Side-chain changes in a minibinder against the TNFAIP3 OTU domain

The binder covers a mostly helical surface, with adjoining loops, on the OTU domain of human tumor necrosis factor alpha-induced protein 3 (TNFAIP3). All structures and binding effects described here are computed, not measured.

Target sequence: LVALKTNGDGNCLMHATSQYMWGVQDTDLVLRKALFSTLKETDTRNFKFRWQLESLKSQEFVETGLCYDTRNWNDEWDNLIKMASTDTPMARSGLQYNSLEEIHIFVLCNILRRPIIVISDKMLRSLESGSNFAPLKVGGIYLPLHWPAQECYRYPIVLGYDSHHFVPLVTL

Starting binder, 68 residues: SRREELFDAILEIIGRALGIDPENSERLRELVEDLLDMAEDLDEIEAILIENFPEEADEIREVIDKFR

Computed backbone of the complex, before any changes:
Amino acid sequence: LVALKTNGDGNCLMHATSQYMWGVQDTDLVLRKALFSTLKETDTRNFKFRWQLESLKSQEFVETGLCYDTRNWNDEWDNLIKMASTDTPMARSGLQYNSLEEIHIFVLCNILRRPIIVISDKMLRSLESGSNFAPLKVGGIYLPLHWPAQECYRYPIVLGYDSHHFVPLVTL
Amino acid sequence: SRREELFDAILEIIGRALGIDPENSERLRELVEDLLDMAEDLDEIEAILIENFPEEADEIREVIDKFR
Repeated sequence: LVALKTNGDGNCLMHATSQYMWGVQDTDLVLRKALFSTLKETDTRNFKFRWQLESLKSQEFVETGLCYDTRNWNDEWDNLIKMASTDTPMARSGLQYNSLEEIHIFVLCNILRRPIIVISDKMLRSLESGSNFAPLKVGGIYLPLHWPAQECYRYPIVLGYDSHHFVPLVTL
Repeated sequence: SRREELFDAILEIIGRALGIDPENSERLRELVEDLLDMAEDLDEIEAILIENFPEEADEIREVIDKFR
């Protein structure tokens, strides 16, 4: 597999996905707008529930002494929606667009009805050790679970993730 | 109340599915409260639960049917 270069403007998840599927980056924000629109619509209720559920599974590790539960879930969810916006720069590093997170990848794969595989150093390390893969880490397999399998494309989109940057992984 | 009975029933299903004691998890209780507050009706609650807990689908249907 070969990594293709993508623009580092904060929209790299969408650039990598668009480059994989269509050979062009998401410069016109087609994928990012689709994500933002989806998060703002009524369909968000099922995505929010799944996100809360995965957060709860993660928090179970922490209740023994590593507490991260001071955040208001509704405020955090609203921030996740705002992070997908095309109109509001919120990036700490001065990027044009906010970087996207694991839940955004899950939403994206459901929009596309196509699996997304993200390969990262953390995923490789977990597989080598045989330990449990941590939930909702960026690396992993994202399935379009809101759709029956027969309504989904079977060939995954394969992305690499390194140093907070997404790239498409293609064969030559 | 009817809402409290539904809350307890859903809480029991999810707690068992996740292996979490509902009496010891405020977040689990908050998750169920949020589900009941955001869903429009029992059909939506049922659909969301079955999608996320397919192995418990029959139990979910039976519990939801009691409140129809």

At the outset, the binder's three helices meet a target helix bearing Arg45, Phe49, Gln52, Leu53 and Leu56. Each candidate is made from, and compared with, the best design so far, called the parent sequence.

1. Glu30→Ser and Asp34→Asn alter binder helix 2, where Glu30 has no stable target contact and Asp34 hydrogen-bonds to target Gln52. Once both are introduced, predicted binding is probably weaker. Ser30 and Asn34 each hydrogen-bond to Gln52, suggesting that extra polar contact there brings little benefit.

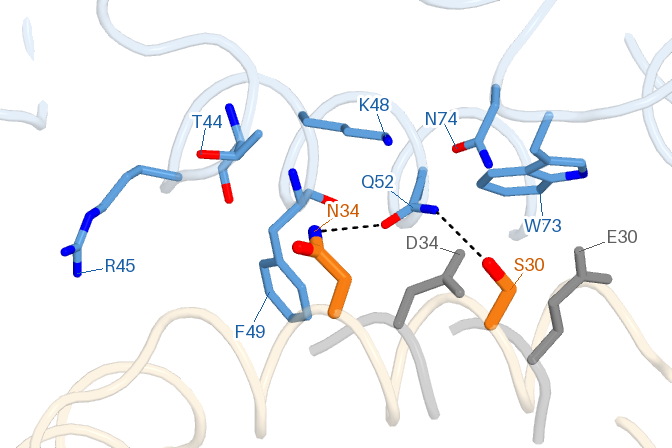
Glu30→Ser and Asp34→Asn near target Lys48 and Gln52, with old side chains gray, new ones orange and target residues blue. Dashes in these pictures mark polar contacts in a single prediction; the text follows the consensus of the predictions, so the two can differ.

2. Met38→Tyr replaces a helix 2 residue lying against target Arg45 and Phe49. In the prediction, this candidate probably underperforms the parent sequence. Tyr38 hydrogen-bonds to target Lys48 and Asn74 but leaves Phe49, and binder Leu18 loses target Leu53. A rigid ring may fit here less well than flexible methionine.

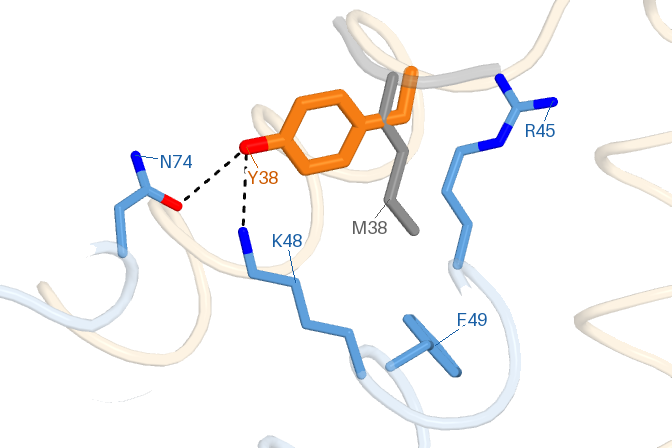
Met38→Tyr with target Arg45, Lys48, Phe49 and Asn74.

3. Leu18→Phe in helix 1 accompanies Arg27→Glu in helix 2. Leu18 touches target Leu53 and Lys57, while Arg27 rests on target Trp73 and hydrogen-bonds to the backbone of Asp69 and Arg71. The pair is computed to be highly unfavorable. No reliable complex emerges. Glutamate cannot donate arginine's hydrogen bonds, although either change could be responsible.

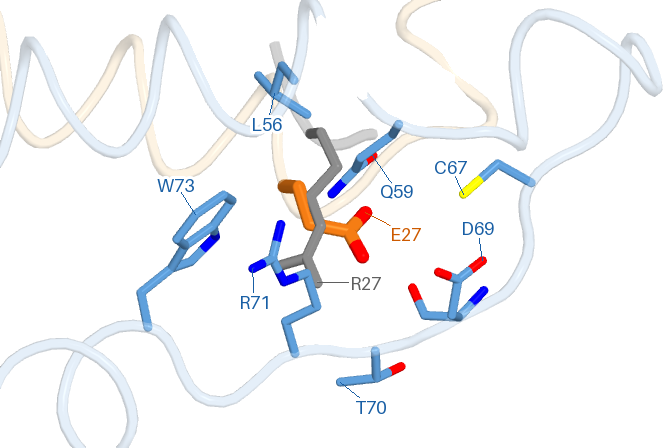
Arg27→Glu with target Asp69, Arg71 and Trp73.

4. Leu49→Met alters a helix 3 residue that only grazes target Phe49. With it applied, predicted binding is roughly maintained, and the parent sequence stays. Met49 makes no lasting target contact, which may explain the indifference.

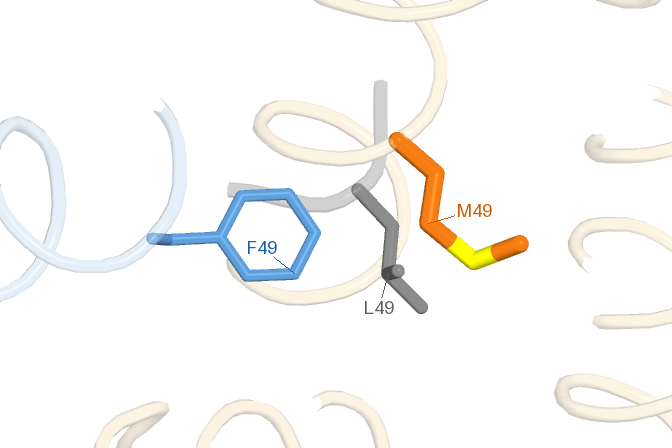
Leu49→Met beside target Phe49.

5. Leu49→Met is now paired with Phe53→Trp, at a binder loop residue touching target Phe49 and Leu53. The pair amounts to a predicted upgrade and is carried forward. Trp53 rests on target Leu53, Met49 still lacks a stable contact, and binder Asp37 gains a backbone hydrogen bond with target Arg45. Since Leu49→Met alone is neutral, the larger ring probably supplies the gain, possibly with help from Met49.

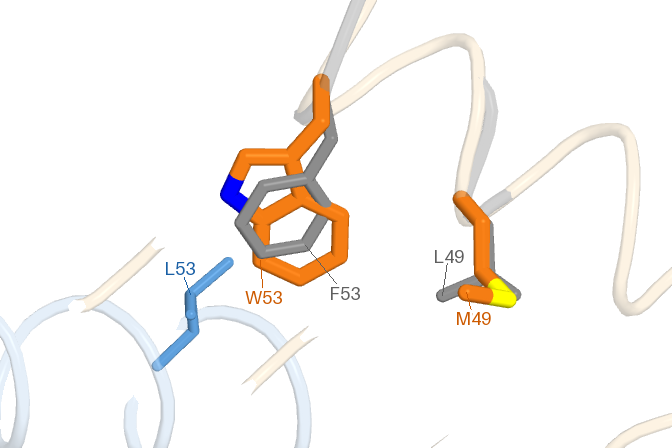
Leu49→Met and Phe53→Trp with target Leu53, the old binder superimposed on the new pose.

6. Asp34→Leu replaces the helix 2 residue that hydrogen-bonds to target Gln52. The binder bearing it is predicted to outperform the parent sequence and takes its place. Leu34 lies against target Arg45, Lys48 and Phe49, and binder Asp37 gains a salt bridge to Arg45. Covering the ring and the hydrocarbon stems of the two basic residues appears to be worth more than the hydrogen bond.

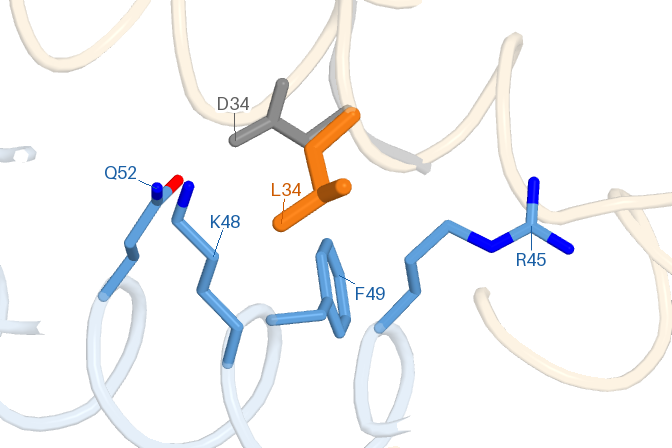
Asp34→Leu with target Arg45, Lys48, Phe49 and Gln52.

7. Ile48→Trp and Glu51→Gln alter helix 3, where Ile48 contacts target Phe49 and Glu51 brushes target Leu145. Once they are introduced, the design becomes a far weaker binder in the model. Its placement is uncertain. Tryptophan may be too bulky beside Phe49, but its effect is not isolated.

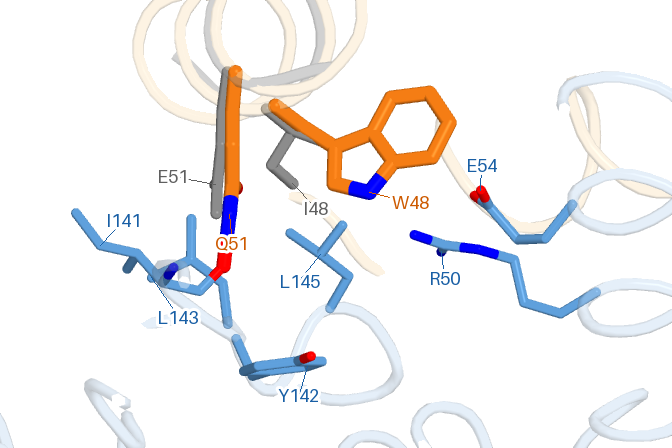
Ile48→Trp and Glu51→Gln with target Arg50, Tyr142 and Leu145, the old binder superimposed on the new pose.

8. Asn52→Met changes a helix 3 residue touching target Leu53. Its computed standing is slightly above the parent sequence, and the change is kept. Met52 also touches Leu53, while binder Glu51 gains a salt bridge to target Arg50. A nonpolar neighbor plausibly suits that leucine better than an amide does.

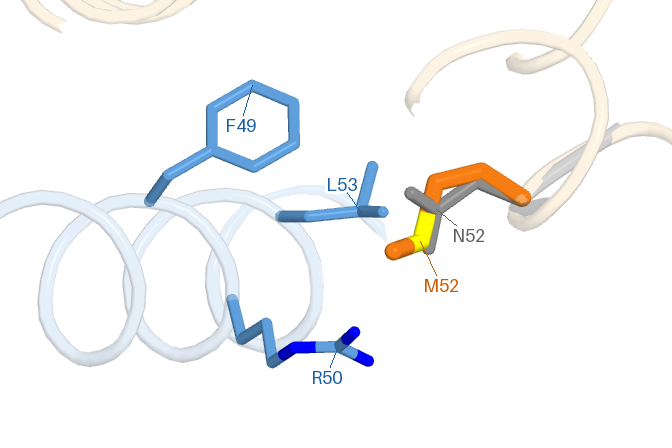
Asn52→Met with target Phe49, Arg50 and Leu53.

9. Leu28→Met alters a helix 2 residue now in marginal contact with target Leu56. The change is predicted to be strongly unfavorable. Met28 settles against Leu56, while binder Leu31 loses its contact there. Methionine may disturb neighboring packing, but the contacts hardly explain so large a loss.

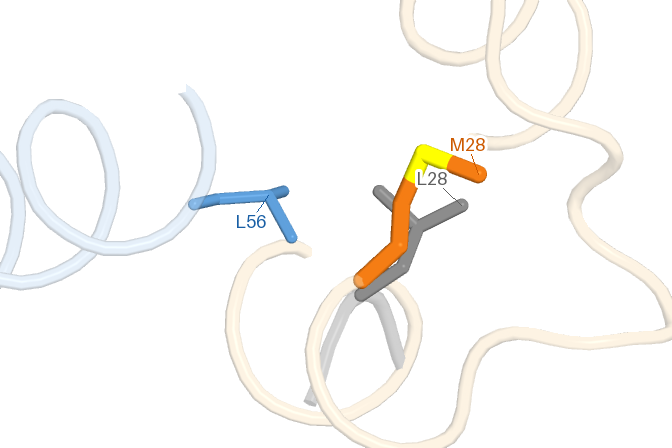
Leu28→Met beside target Leu56.

10. Leu34→Ser replaces the side chain covering target Arg45, Lys48 and Phe49. With it applied, binding is expected to be reduced. Ser34 trades that packing for a hydrogen bond to target Gln52, and binder Asp37 loses its salt bridge. This supports the inference that nonpolar coverage matters at binder position 34.

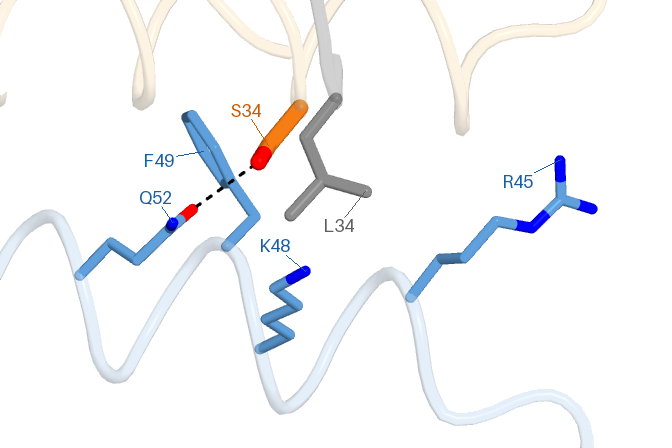
Leu34→Ser with target Arg45, Lys48, Phe49 and Gln52.

11. Leu34→Gln and Ile48→His change residues that meet target Phe49 from helices 2 and 3. Together they are a large downgrade to predicted binding. The model finds no dependable arrangement, perhaps because both substitutes bring polar groups to a hydrophobic patch.

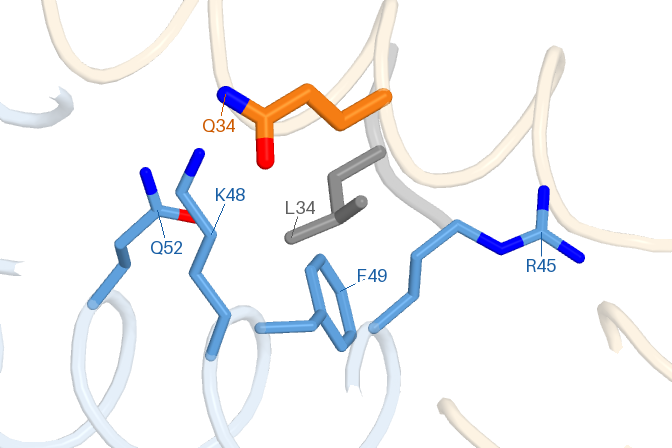
Leu34→Gln with target Arg45, Lys48, Phe49 and Gln52.

12. Leu31→His alters a helix 2 residue nestled among target Phe49, Gln52, Leu53 and Leu56. The binder bearing it is computed to fall far below the parent sequence. It cannot be placed with confidence. A flat, polar ring probably cannot replace leucine in this largely nonpolar center.

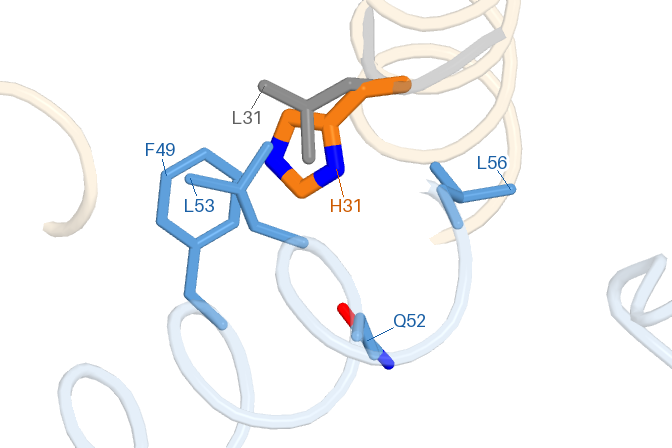
Leu31→His with target Phe49, Gln52, Leu53 and Leu56, the old binder superimposed on the new pose.

13. Met38→Phe replaces a side chain that now touches target Arg45, Asn46 and Phe49. Once it is introduced, modelled binding becomes weaker. Phe38 keeps those partners, but binder Ile48 loses Phe49 and binder Asp37 loses its salt bridge. As with tyrosine, the ring seems to be accommodated at the expense of other contacts.

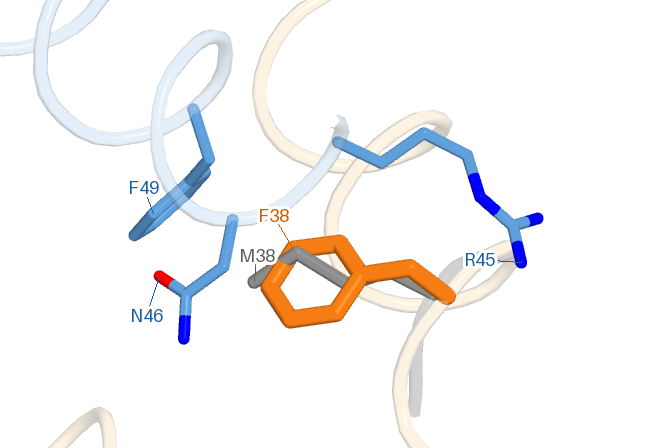
Met38→Phe with target Arg45, Asn46 and Phe49.

14. Asp37→Glu lengthens the helix 2 residue that holds target Arg45 through a salt bridge and a backbone hydrogen bond. In predicted standing it about matches the parent sequence, which is retained. Glu37 keeps only the hydrogen bond. New contacts elsewhere, including a salt bridge from binder Arg27 to target Asp69, may compensate.

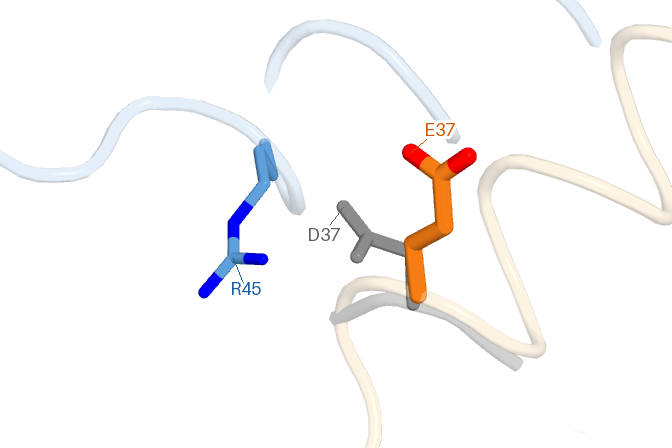
Asp37→Glu beside target Arg45.

15. Glu30→Ser and Met38→Phe are combined in helix 2, where Glu30 skims target Gln52 and Trp73 and Met38 meets target Arg45, Asn46 and Phe49. The combination is very unfavorable in the prediction. No trustworthy structure results. The loss exceeds that of Met38→Phe alone, so serine may contribute, perhaps through its low helix propensity.

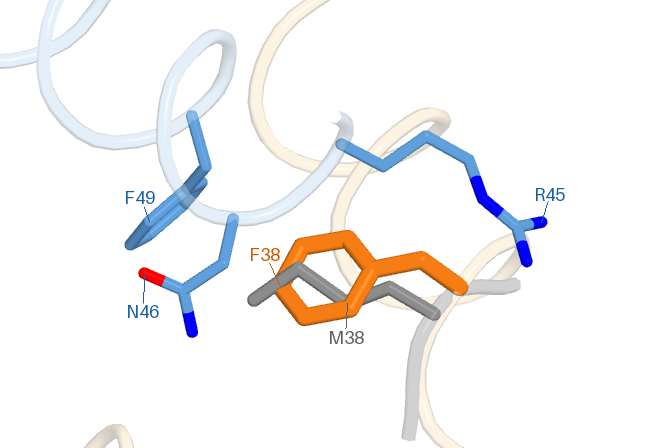
Met38→Phe near target Arg45, Asn46 and Phe49.

16. Ile48→Tyr changes helix 3 at its contact with target Phe49. With it applied, computed binding is reduced. Tyr48 leaves Phe49 and only lightly touches target Asn46. Together with the tryptophan and histidine candidates, this suggests that a compact aliphatic side chain fits better than a ring.

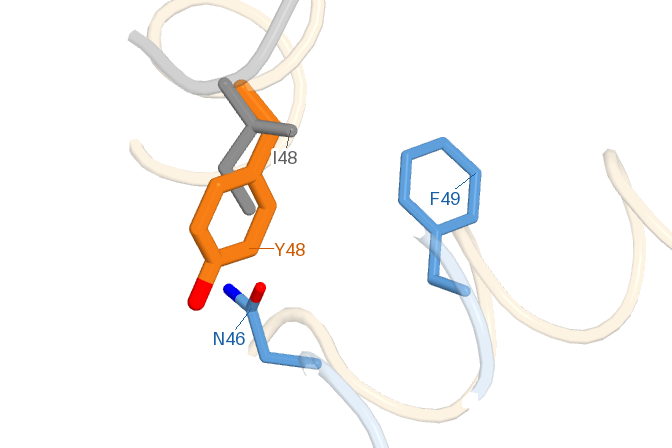
Ile48→Tyr with target Asn46 and Phe49.

17. Arg27→Gln replaces a residue that engages the target's Arg71 backbone, Trp73 ring and Glu76 charge. The change is a predicted downgrade. Gln27 retains Trp73 and hydrogen-bonds to the backbone of target Tyr68, but forms no salt bridge. Arginine's reach and positive charge probably suit this acidic edge.

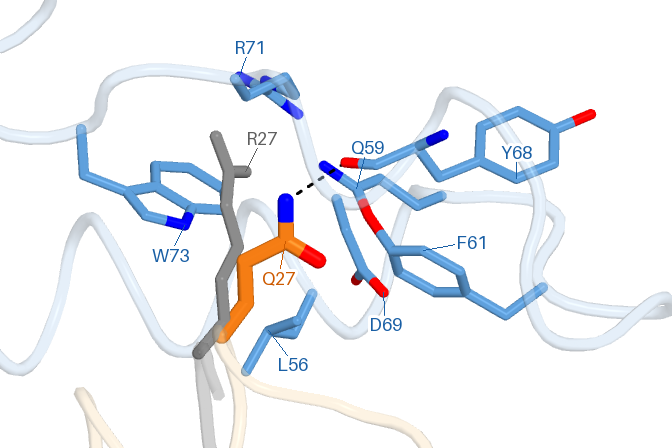
Arg27→Gln with target Tyr68, Asp69, Arg71 and Trp73.

18. Asp37→Gln puts an amide in place of the acid paired with target Arg45. The binder bearing it is predicted to underperform the parent sequence by a wide margin. The backbone hydrogen bond survives, but the salt bridge does not. Glutamate loses that bridge without evident cost, so negative charge near Arg45 may matter more than the exact pairing.

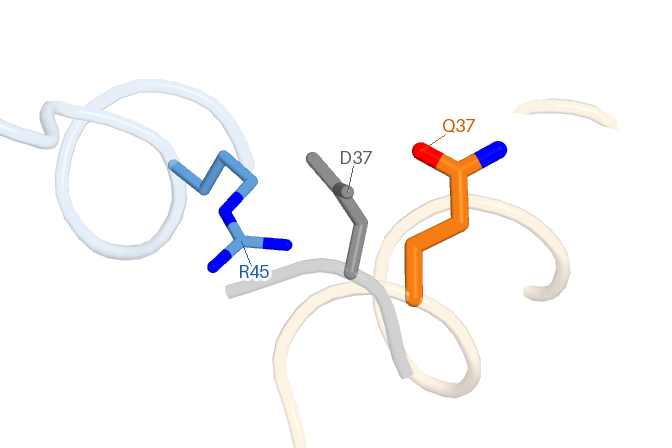
Asp37→Gln beside target Arg45.

19. Leu35→Tyr alters a helix 2 residue resting against target Phe49. Once it is introduced, the design is expected to be a much weaker binder. No binding geometry is well supported. The larger side chain may crowd Phe49 or the binder's own helices.

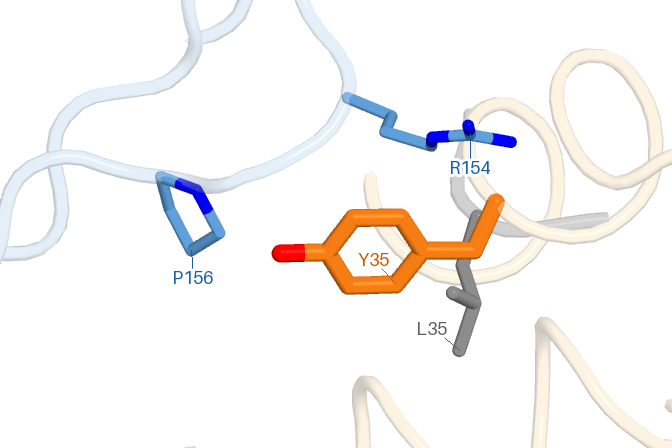
Leu35→Tyr with target Arg154 and Pro156, the old binder superimposed on the new pose.

The best design is candidate 8, which carries Asp34→Leu, Leu49→Met, Asn52→Met and Phe53→Trp. It is predicted to bind far better than the starting binder, and its interface is modelled with confidence.

Final binder: SRREELFDAILEIIGRALGIDPENSERLRELVELLLDMAEDLDEIEAIMIEMWPEEADEIREVIDKFR

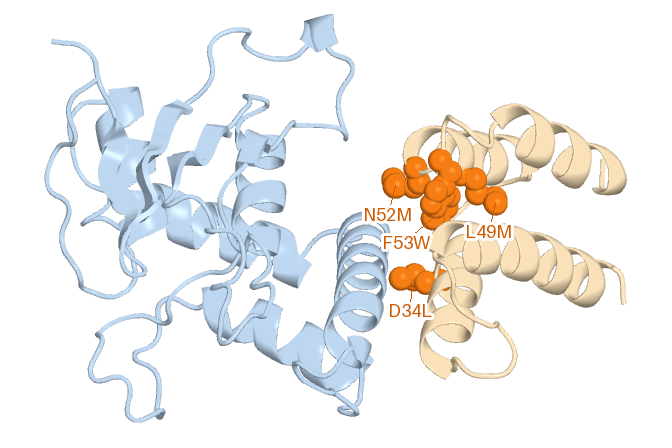
The final complex, with the target pale blue, the binder pale orange and side chains that differ from the start shown as orange spheres.

The predictions favor nonpolar cover over target Phe49, Leu53 and Leu56. Around Phe49, they favor nonaromatic hydrophobic side chains: binder Leu31, Leu34, Leu35, Met38 and Ile48. Target Leu53 accommodates binder Leu18, Met52 and the larger Trp53, while binder Leu18, Ile20 and Leu31 cover target Leu56. At the rim, they favor complementary charge, with an acid at binder position 37 near target Arg45 and arginine at position 27 near target Trp73 and Glu76. Binder Glu51 also pairs with target Arg50, though it is never changed alone.

In the binder, the predictions disfavor polar residues at positions 31 and 34, aromatic rings at 35, 38 and 48, methionine at 28, and loss of charge at 27 or 37. In these models, an added hydrogen bond does not make up for lost packing against target Phe49.